Mutations in a nanobody directed at a HigA family antitoxin

The starting design is a nanobody of 125 residues, modelled with all three of its CDR loops against a HigA family addiction module antitoxin from Erwiniaceae. Residues are numbered sequentially along each chain, without an antibody numbering scheme.

The target, which may be one domain of the full protein, has this sequence: MNYPRKSPHPGRYIAEEMPELQLDKVTLAERLGISVDQLDSLINGCSDVTPTLAVKLAETIGSTPEMWMRLQQSYTASHS

The starting nanobody has this sequence: QVQLQESGGGLVQPGGSLRLSCAASGLLLSILDVGWFRQAPGKEREFVAMILWHLSSKDYADSVKGRFTISRDNGKNTVYLQMDSLKPEDTAVYYCAAEIFILGDLDVPNEFDSWGQGTQVTVSS

The predicted pose of the binder on its target:
């Protein structure tokens, strides 16, 4: 079974949800409590979703902190 | 536990269309994503498309981009695969599958845990 699908970094999902919510990077970074540079790093898959950030993502974008952590863990497991 | 049931397969001419349905039941809050996979005789099962359960993001295999569309019915627990511009090489058994996160466990399996029984799609040559 070819079940290993390389899971996308959660940053891809963040970037895809931004137009749906009509959020630009400056506004989203402010709501997440991070800098625009930190948001760029996350969107480009260069930094991880942390438990603190997962709470902010759930509050800002949707879903739950647990779901955001699971997306990060799926990425990490499929790229190790 | 999540149970999945596919339907909507059949025989179609090249260039035709089919819409597959995947009905989910059971512990639906545990679903991370639902994907479609297909297996032609003598070949390995391959990824076709996926949709996140709690967000709007989707992904497609390169071979089906622009022809297939995955969607989910709001208020129903059904995922759809609209297949347009079908080709004989699309002939396969199509399976839906769910990636599940385990409650209280931070280790996420890198696999699809729940599988339907499959539905045959045949595109005549």
């Amino acid at each position: 079974m070819n079940y290993p699908r390389k899971s996308p970094h959660p940053g891809r999902y963040i970037a895809e949800e931004m137009p749906e919510l009509q959020l630009d990077k400056v506004t989203l970074a402010e709501r997440l409590g991070i800098s625009v540079d930190q948001l760029d790093s996350l969107i480009n898959g260069c930094s991880d979703v942390t438990p603190t950030l997962a709470v902010k993502l759930a509050e800002t974008i949707g879903s739950t902190p647990e779901m955001w952590m699971r997306l990060q863990q799926s990425y990490t497991a499929s790229h190790s | 536990q999540v149970q999945l049931q596919e339907s909507g397969g059949g025989l179609v001419q090249p260039g035709g269309s089919l819409r597959l349905s995947c009905a989910a039941s059971g512990l639906l809050l545990s679903i991370l994503d639902v994907g479609w996979f297909r297996q032609a005789p003598g070949k390995e099962r391959e990824f076709v498309a996926m949709i996140l359960w709690h967000l709007s993001s989707k992904d497609y295999a390169d071979s089906v981009k622009g022809r297939f569309t995955i969607s989910r019915d709001n208020g129903k627990n059904t995922v759809y695969l609209q297949m347009d511009s079908l080709k004989p090489e699309d002939t396969a058994v199509y399976y839906c599958a769910a990636e599940i996160f385990i409650l209280g466990d931070l280790d996420v399996p890198n696999e699809f845990d729940s599988w339907g029984q499959g539905t045959q799609v045949t595109v005549s040559s």

In CDR2, binder D59 forms salt bridges with target R5 and R12, binder S56 and S57 hydrogen-bond to target E17 and E16 respectively, and binder L55 lies against target E17, S63 and W68. Binder L32 in CDR1 and F101 in CDR3 rest on the target helix carrying M67, R70 and L71, while framework residue F47 meets target R5. All structures and all changes in binding described here are computational predictions, and none has been checked by experiment. Each step introduces one or more mutations into the current lead, the best design so far.

The first step, L55Y in CDR2, ranks worse than the starting design. The leucine lies against target E17, S63 and W68, whereas the tyrosine variant cannot be placed on the target with confidence. A larger side chain ending in a hydroxyl may fit poorly here, although no reliable structure shows this.

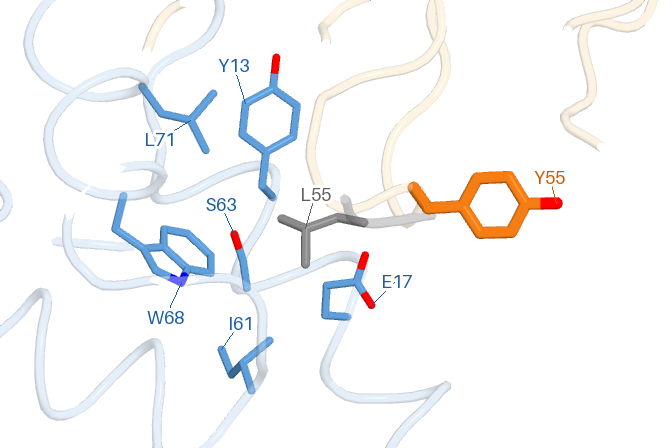
L55Y laid onto the earlier pose near target E17, S63 and W68, with the old side chain in gray, the new one in orange and target residues in blue. In every panel, a dashed line is a polar contact in that particular model; only those that persist from model to model count as bonds in the text.

L55I is also inferior by the score, and its pose is uncertain. Isoleucine matches leucine in size and hydrophobicity but branches closer to the backbone, which suggests that shape matters beside target S63 and W68.

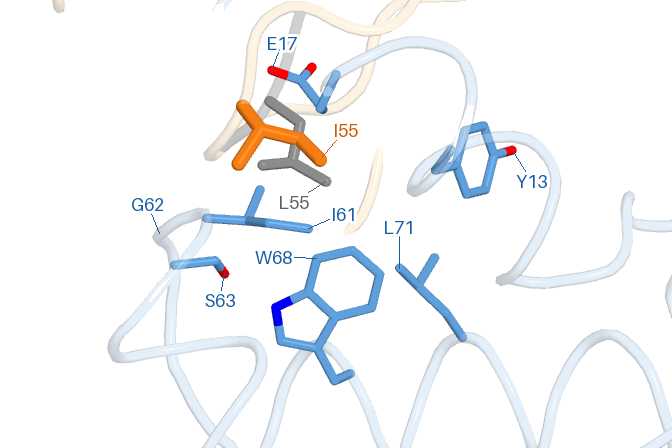
L55I among target E17, G62, S63 and W68.

With S56R, the modelled interaction gets weaker. The binder serine hydrogen-bonds to target E17 through both its backbone and its side chain. Arginine might seem a natural partner for a glutamate, but it yields no dependable pose, perhaps because it is too long to reproduce that close geometry.

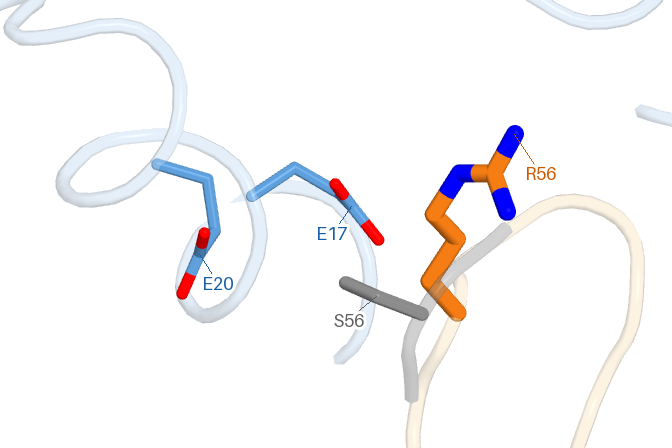
S56R laid onto the earlier pose beside target E17 and E20.

The combination of S57T, D107E and V108K is predicted to be harmful. Binder S57 touches target Y13 and hydrogen-bonds to E16, while binder D107 and V108 only graze target Q73 and R70. An added methyl could crowd the serine's site, and a lysine near target R70 could be repelled, but the variant's placement is unreliable and the effects cannot be separated.

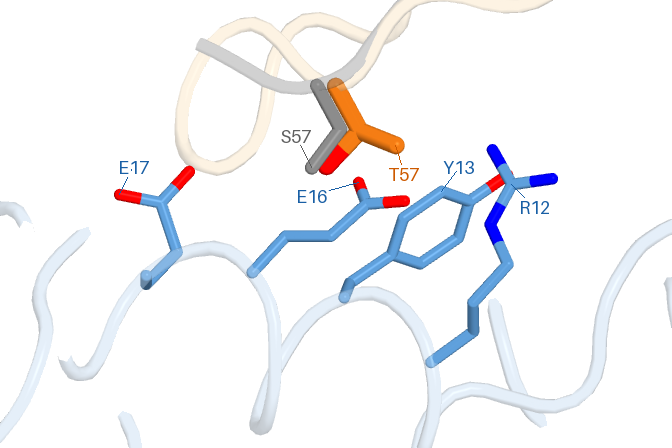
S57T laid onto the earlier pose near target R12, Y13, E16 and E17.

D113Y in CDR3 ranks far better and becomes the current lead. The aspartate has no lasting contact with the target, whereas the tyrosine packs against target P4. Aromatic rings pair well with proline, so the gain plausibly comes from covering this nonpolar surface. Elsewhere in the loop, binder G104 gains a backbone hydrogen bond to target E66, and binder L106 comes to rest on target M69.

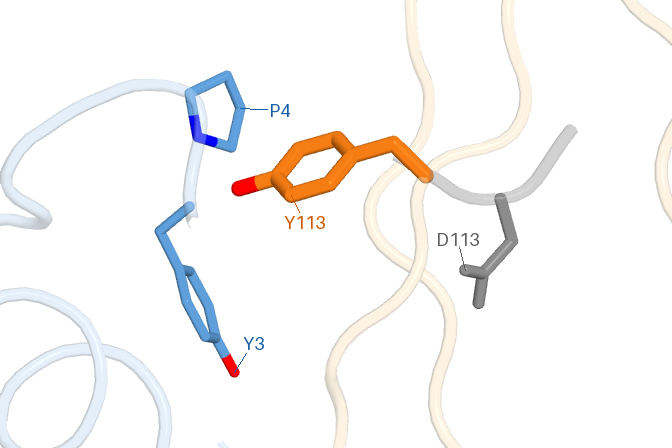
D113Y beside target Y3 and P4.

Adding L55A, D105L and P109N to this lead makes the modelled interaction far weaker, with no credible pose. Alanine removes most of a side chain that now contacts target E17, G62, S63 and W68. Binder D105 has a backbone hydrogen bond to target R70, and binder P109 has no stable contact. Lost packing at position 55 is a reasonable explanation, though an untested one.

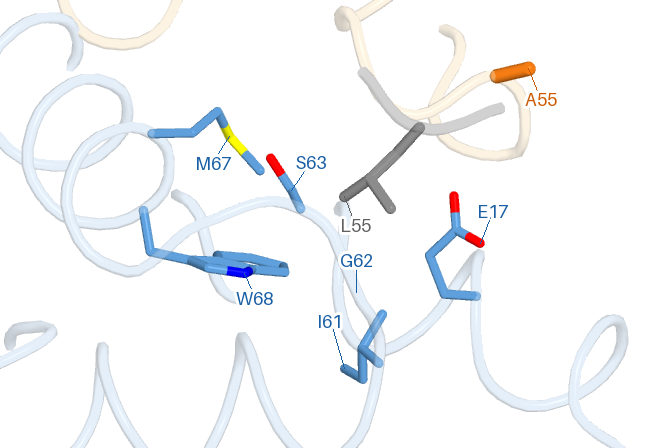
L55A laid onto the earlier pose near target E17, G62, S63 and W68.

L55M, N110F and Y113R together are far inferior by the score. Binder N110 only brushes target Y3 and Q73, but the other mutations replace the leucine against target W68 and the ring on target P4. The new arginine could also be unwelcome near target R5. No trustworthy complex emerges to distinguish these possibilities.

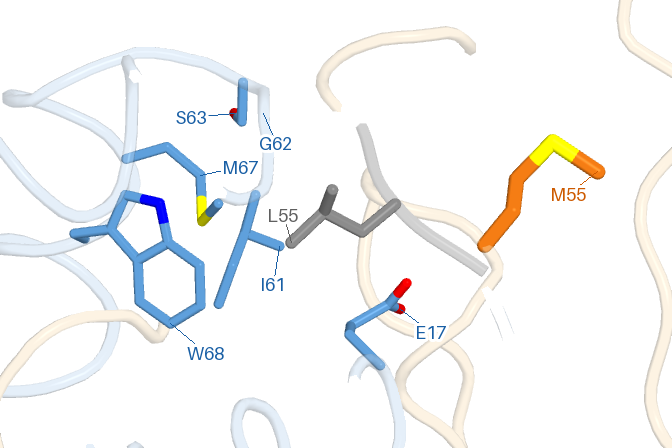
L55M laid onto the earlier pose near target S63, M67 and W68.

S57K alone ranks far worse. In the current lead, the serine sits against target Y13 and hydrogen-bonds to target E17 through backbone and side chain. The lysine variant has no well-defined pose despite the acidic surroundings. As at position 56, a short polar group seems to suit this helix better than a long cation.

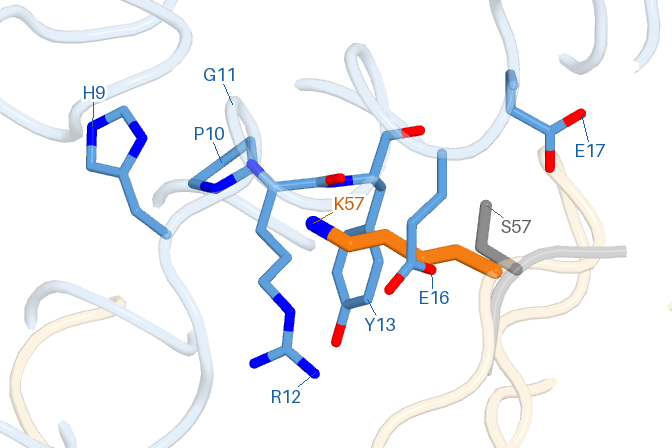
S57K laid onto the earlier pose near target R12, Y13, E16 and E17.

K58N is predicted to be very harmful, and it too leaves the pose in doubt. The lysine makes only glancing contact with target R12 and E16, so the contacts do not explain a loss this large. Attraction to target E16 or an influence on the shape of CDR2 may be involved.

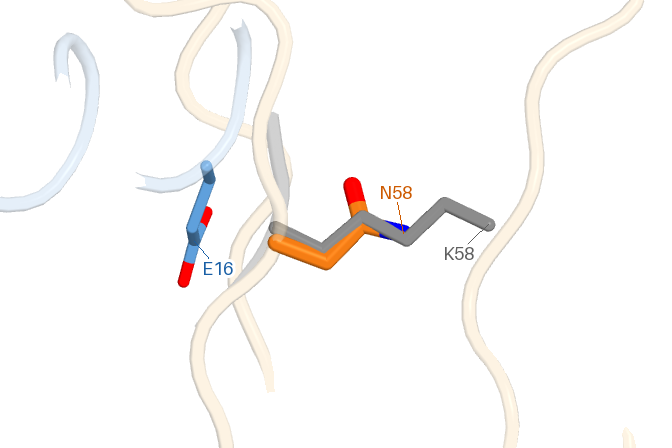
K58N laid onto the earlier pose beside target E16.

F101L weakens the modelled interaction. The leucine keeps the phenylalanine's contacts with target E66 and R70 and even adds M67, but binder I102 and D105 lose their backbone hydrogen bonds to target R70. The ring may therefore help hold CDR3 where its backbone can engage that arginine.

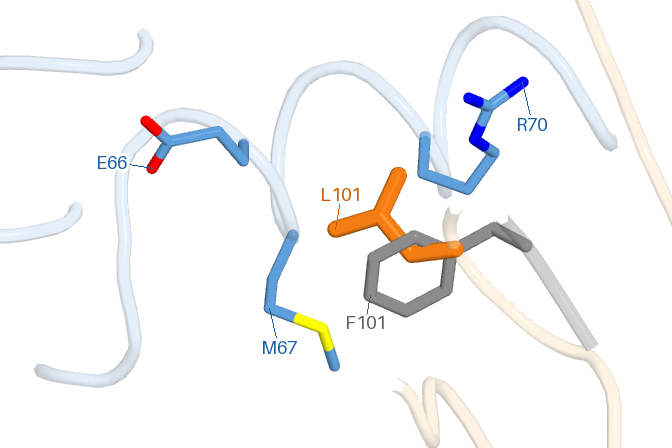
F101L against target E66, M67 and R70.

For G104L, the ranking is far worse. The glycine's backbone hydrogen bond to target E66 disappears, and the leucine finds no consistent partner. Binder F37 and W115 also leave target P4, and binder S56 loses a hydrogen bond to target E17. Glycine permits backbone angles that leucine disfavors, so a reshaped loop may be shifting the whole nanobody.

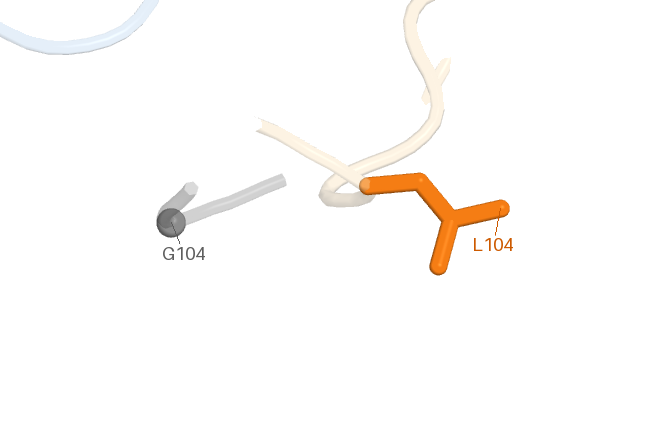
G104L with the old binder laid onto the new pose, where no target residue is close enough to be drawn.

The step combining L55E, I102L and V108I is far inferior by the score and gives no reliable placement. Binder I102 and V108 both hydrogen-bond to target R70 through their backbones, and their replacements are conservative. Glutamate at 55 is the more drastic change, putting a negative charge near target E17 and W68, but its share of the loss is unknown.

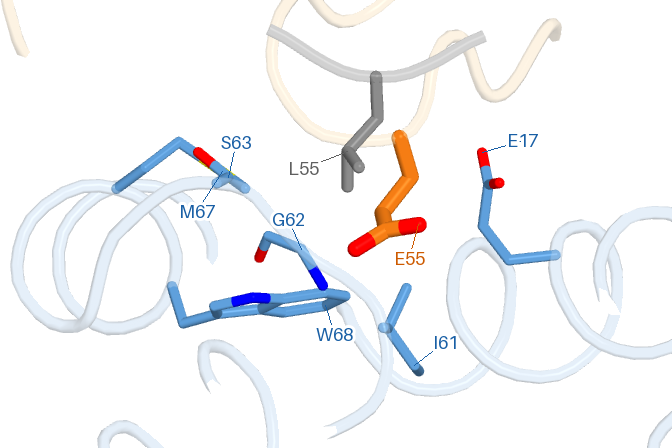
L55E laid onto the earlier pose near target E17, S63 and W68.

D33Y, L55F and D105L together rank better, and this variant becomes the current lead. In CDR1, an aspartate with no persistent contact gives way to a tyrosine that hydrogen-bonds to target Y13 and packs against Y13 and L71. Binder F55 keeps the contacts with target S63 and W68 but not those with E17 and G62, and binder L105 retains the backbone bond to target R70. Binder M50 now contacts target R5 and binder N110 gains a backbone bond to target Y3, while binder S56 and S57 lose their bonds to target E17.

The new tyrosine is an appealing explanation, but none of these mutations is tested alone. The result does show that position 55 can accept a ring in this setting, and that D105L, earlier part of a losing combination, is compatible with a better design.

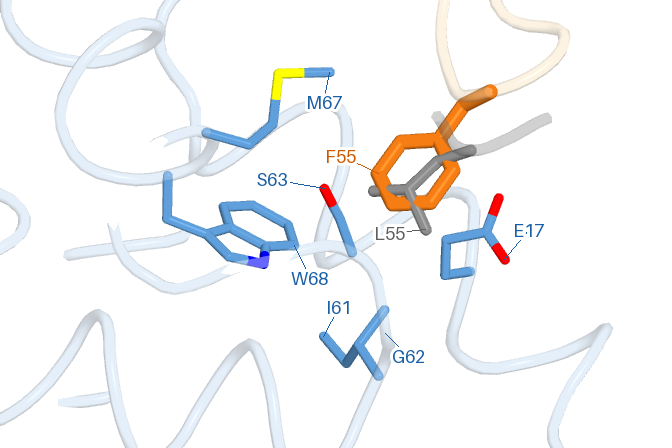
L55F near target E17, S63, M67 and W68.

With Y33S, F101Q and Y113F, the modelled interaction gets far weaker and the pose becomes uncertain. Serine is probably too short to bridge target Y13 and L71, and glutamine removes the ring from target E66 and R70. Phenylalanine at 113 preserves a ring for target Y3 and P4, so the step says little about whether that tyrosine's hydroxyl matters.

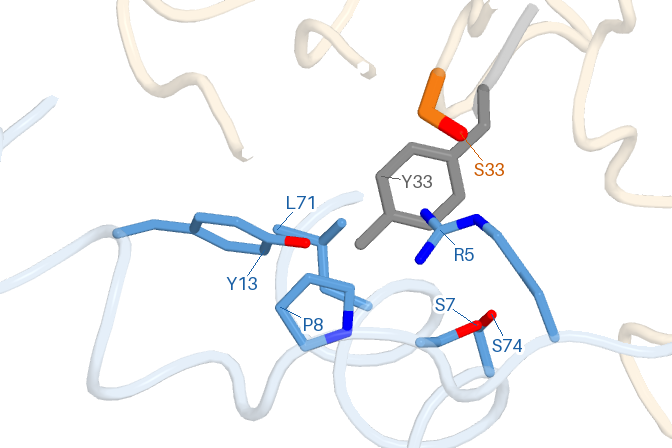
Y33S near target P8, Y13, L71 and S74.

L105R, L106N and Y113L are jointly predicted to be very harmful. Binder L105 has a backbone bond to target R70, where an arginine would bring like charges together. Binder L106 packs along target E66, M69 and R70 and has a backbone bond to Q73, and asparagine would offer less nonpolar surface there. Position 113 also loses its ring. Without a convincing pose, each remains only a possible cause.

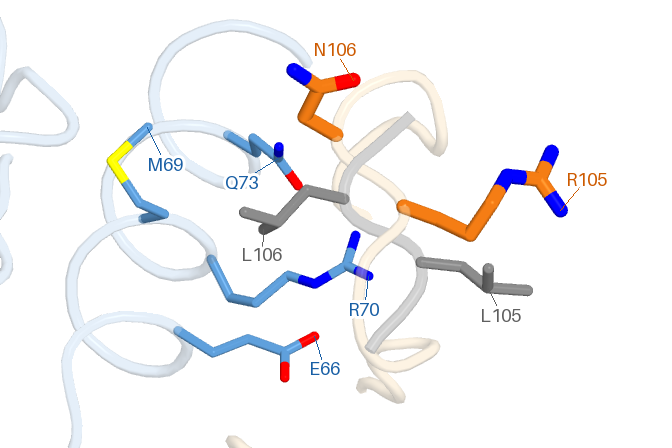
L106N and L105R laid onto the earlier pose near target E66, M69, R70 and Q73.

E111P is superior by the score and is carried forward. The glutamate has no stable contact in the current lead, whereas the proline packs against target Y3 and A77 and forms a backbone hydrogen bond to Y3. Its rigid, nonpolar ring probably suits this surface and may steady CDR3. Binder L29 gains a backbone bond to target R70, and binder F101 reaches target Q73 and S74. In exchange, the backbone bonds from binder G104 to target E66 and from binder L105 to target R70 are lost, as is the contact of binder L106 with target M69.

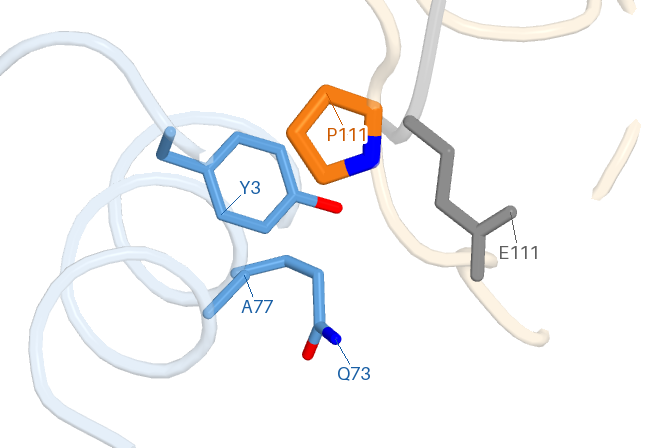
E111P beside target Y3, Q73 and A77.

D59A ranks far worse. The aspartate forms salt bridges with target R5 and R12 that alanine cannot make, and the variant has no secure pose. Because this mutation is made alone, it is good evidence that the charge pairing anchors the modelled complex.

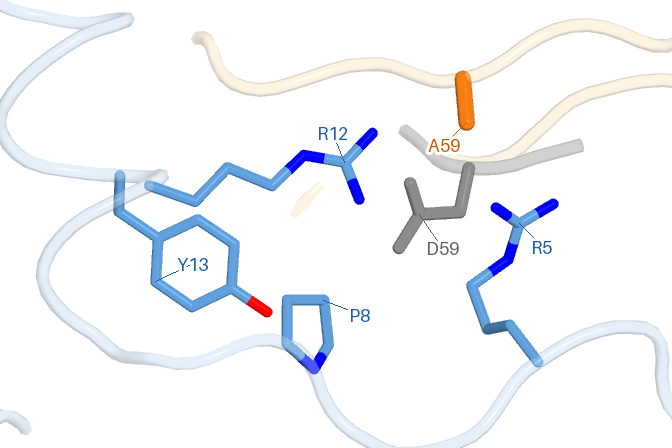
D59A laid onto the earlier pose near target R5, P8, R12 and Y13.

The best design overall is the lead obtained with E111P, which also carries D33Y, L55F, D105L and D113Y. It ranks far better than the starting design, and its interface is predicted with confidence.

Its sequence is: QVQLQESGGGLVQPGGSLRLSCAASGLLLSILYVGWFRQAPGKEREFVAMILWHFSSKDYADSVKGRFTISRDNGKNTVYLQMDSLKPEDTAVYYCAAEIFILGLLDVPNPFYSWGQGTQVTVSS

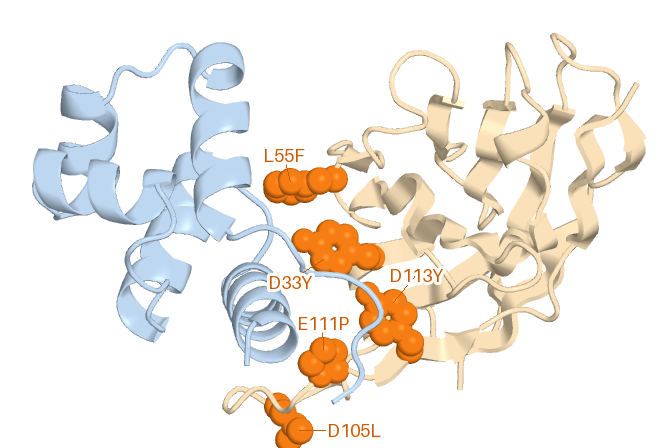
The final complex, with the target in pale blue, the binder in pale orange and the side chains that differ from the start as orange spheres.

For this target, the predictions favor an acidic residue at binder position 59 to pair with target R5 and R12, and nonpolar rings over target Y3 and P4, supplied by binder P111 and Y113 with framework F37 and W115. They favor phenylalanine over leucine at binder 101, along the helix bearing target R70, and glycine over leucine at 104. The best design also places binder Y33 against target Y13 and L71, and binder F55 against target G62 and S63, although these two are supported only as part of a combination.

The predictions argue against long cations in place of the binder serines at 56 and 57, despite the nearby target glutamates, and against asparagine in place of binder K58. Position 55 is selective even among hydrophobic residues, with only leucine and phenylalanine appearing in a lead. The predicted gains all involve replacing acidic binder residues that have no steady target contact with ring-shaped side chains, while keeping the aspartate that forms the salt bridges.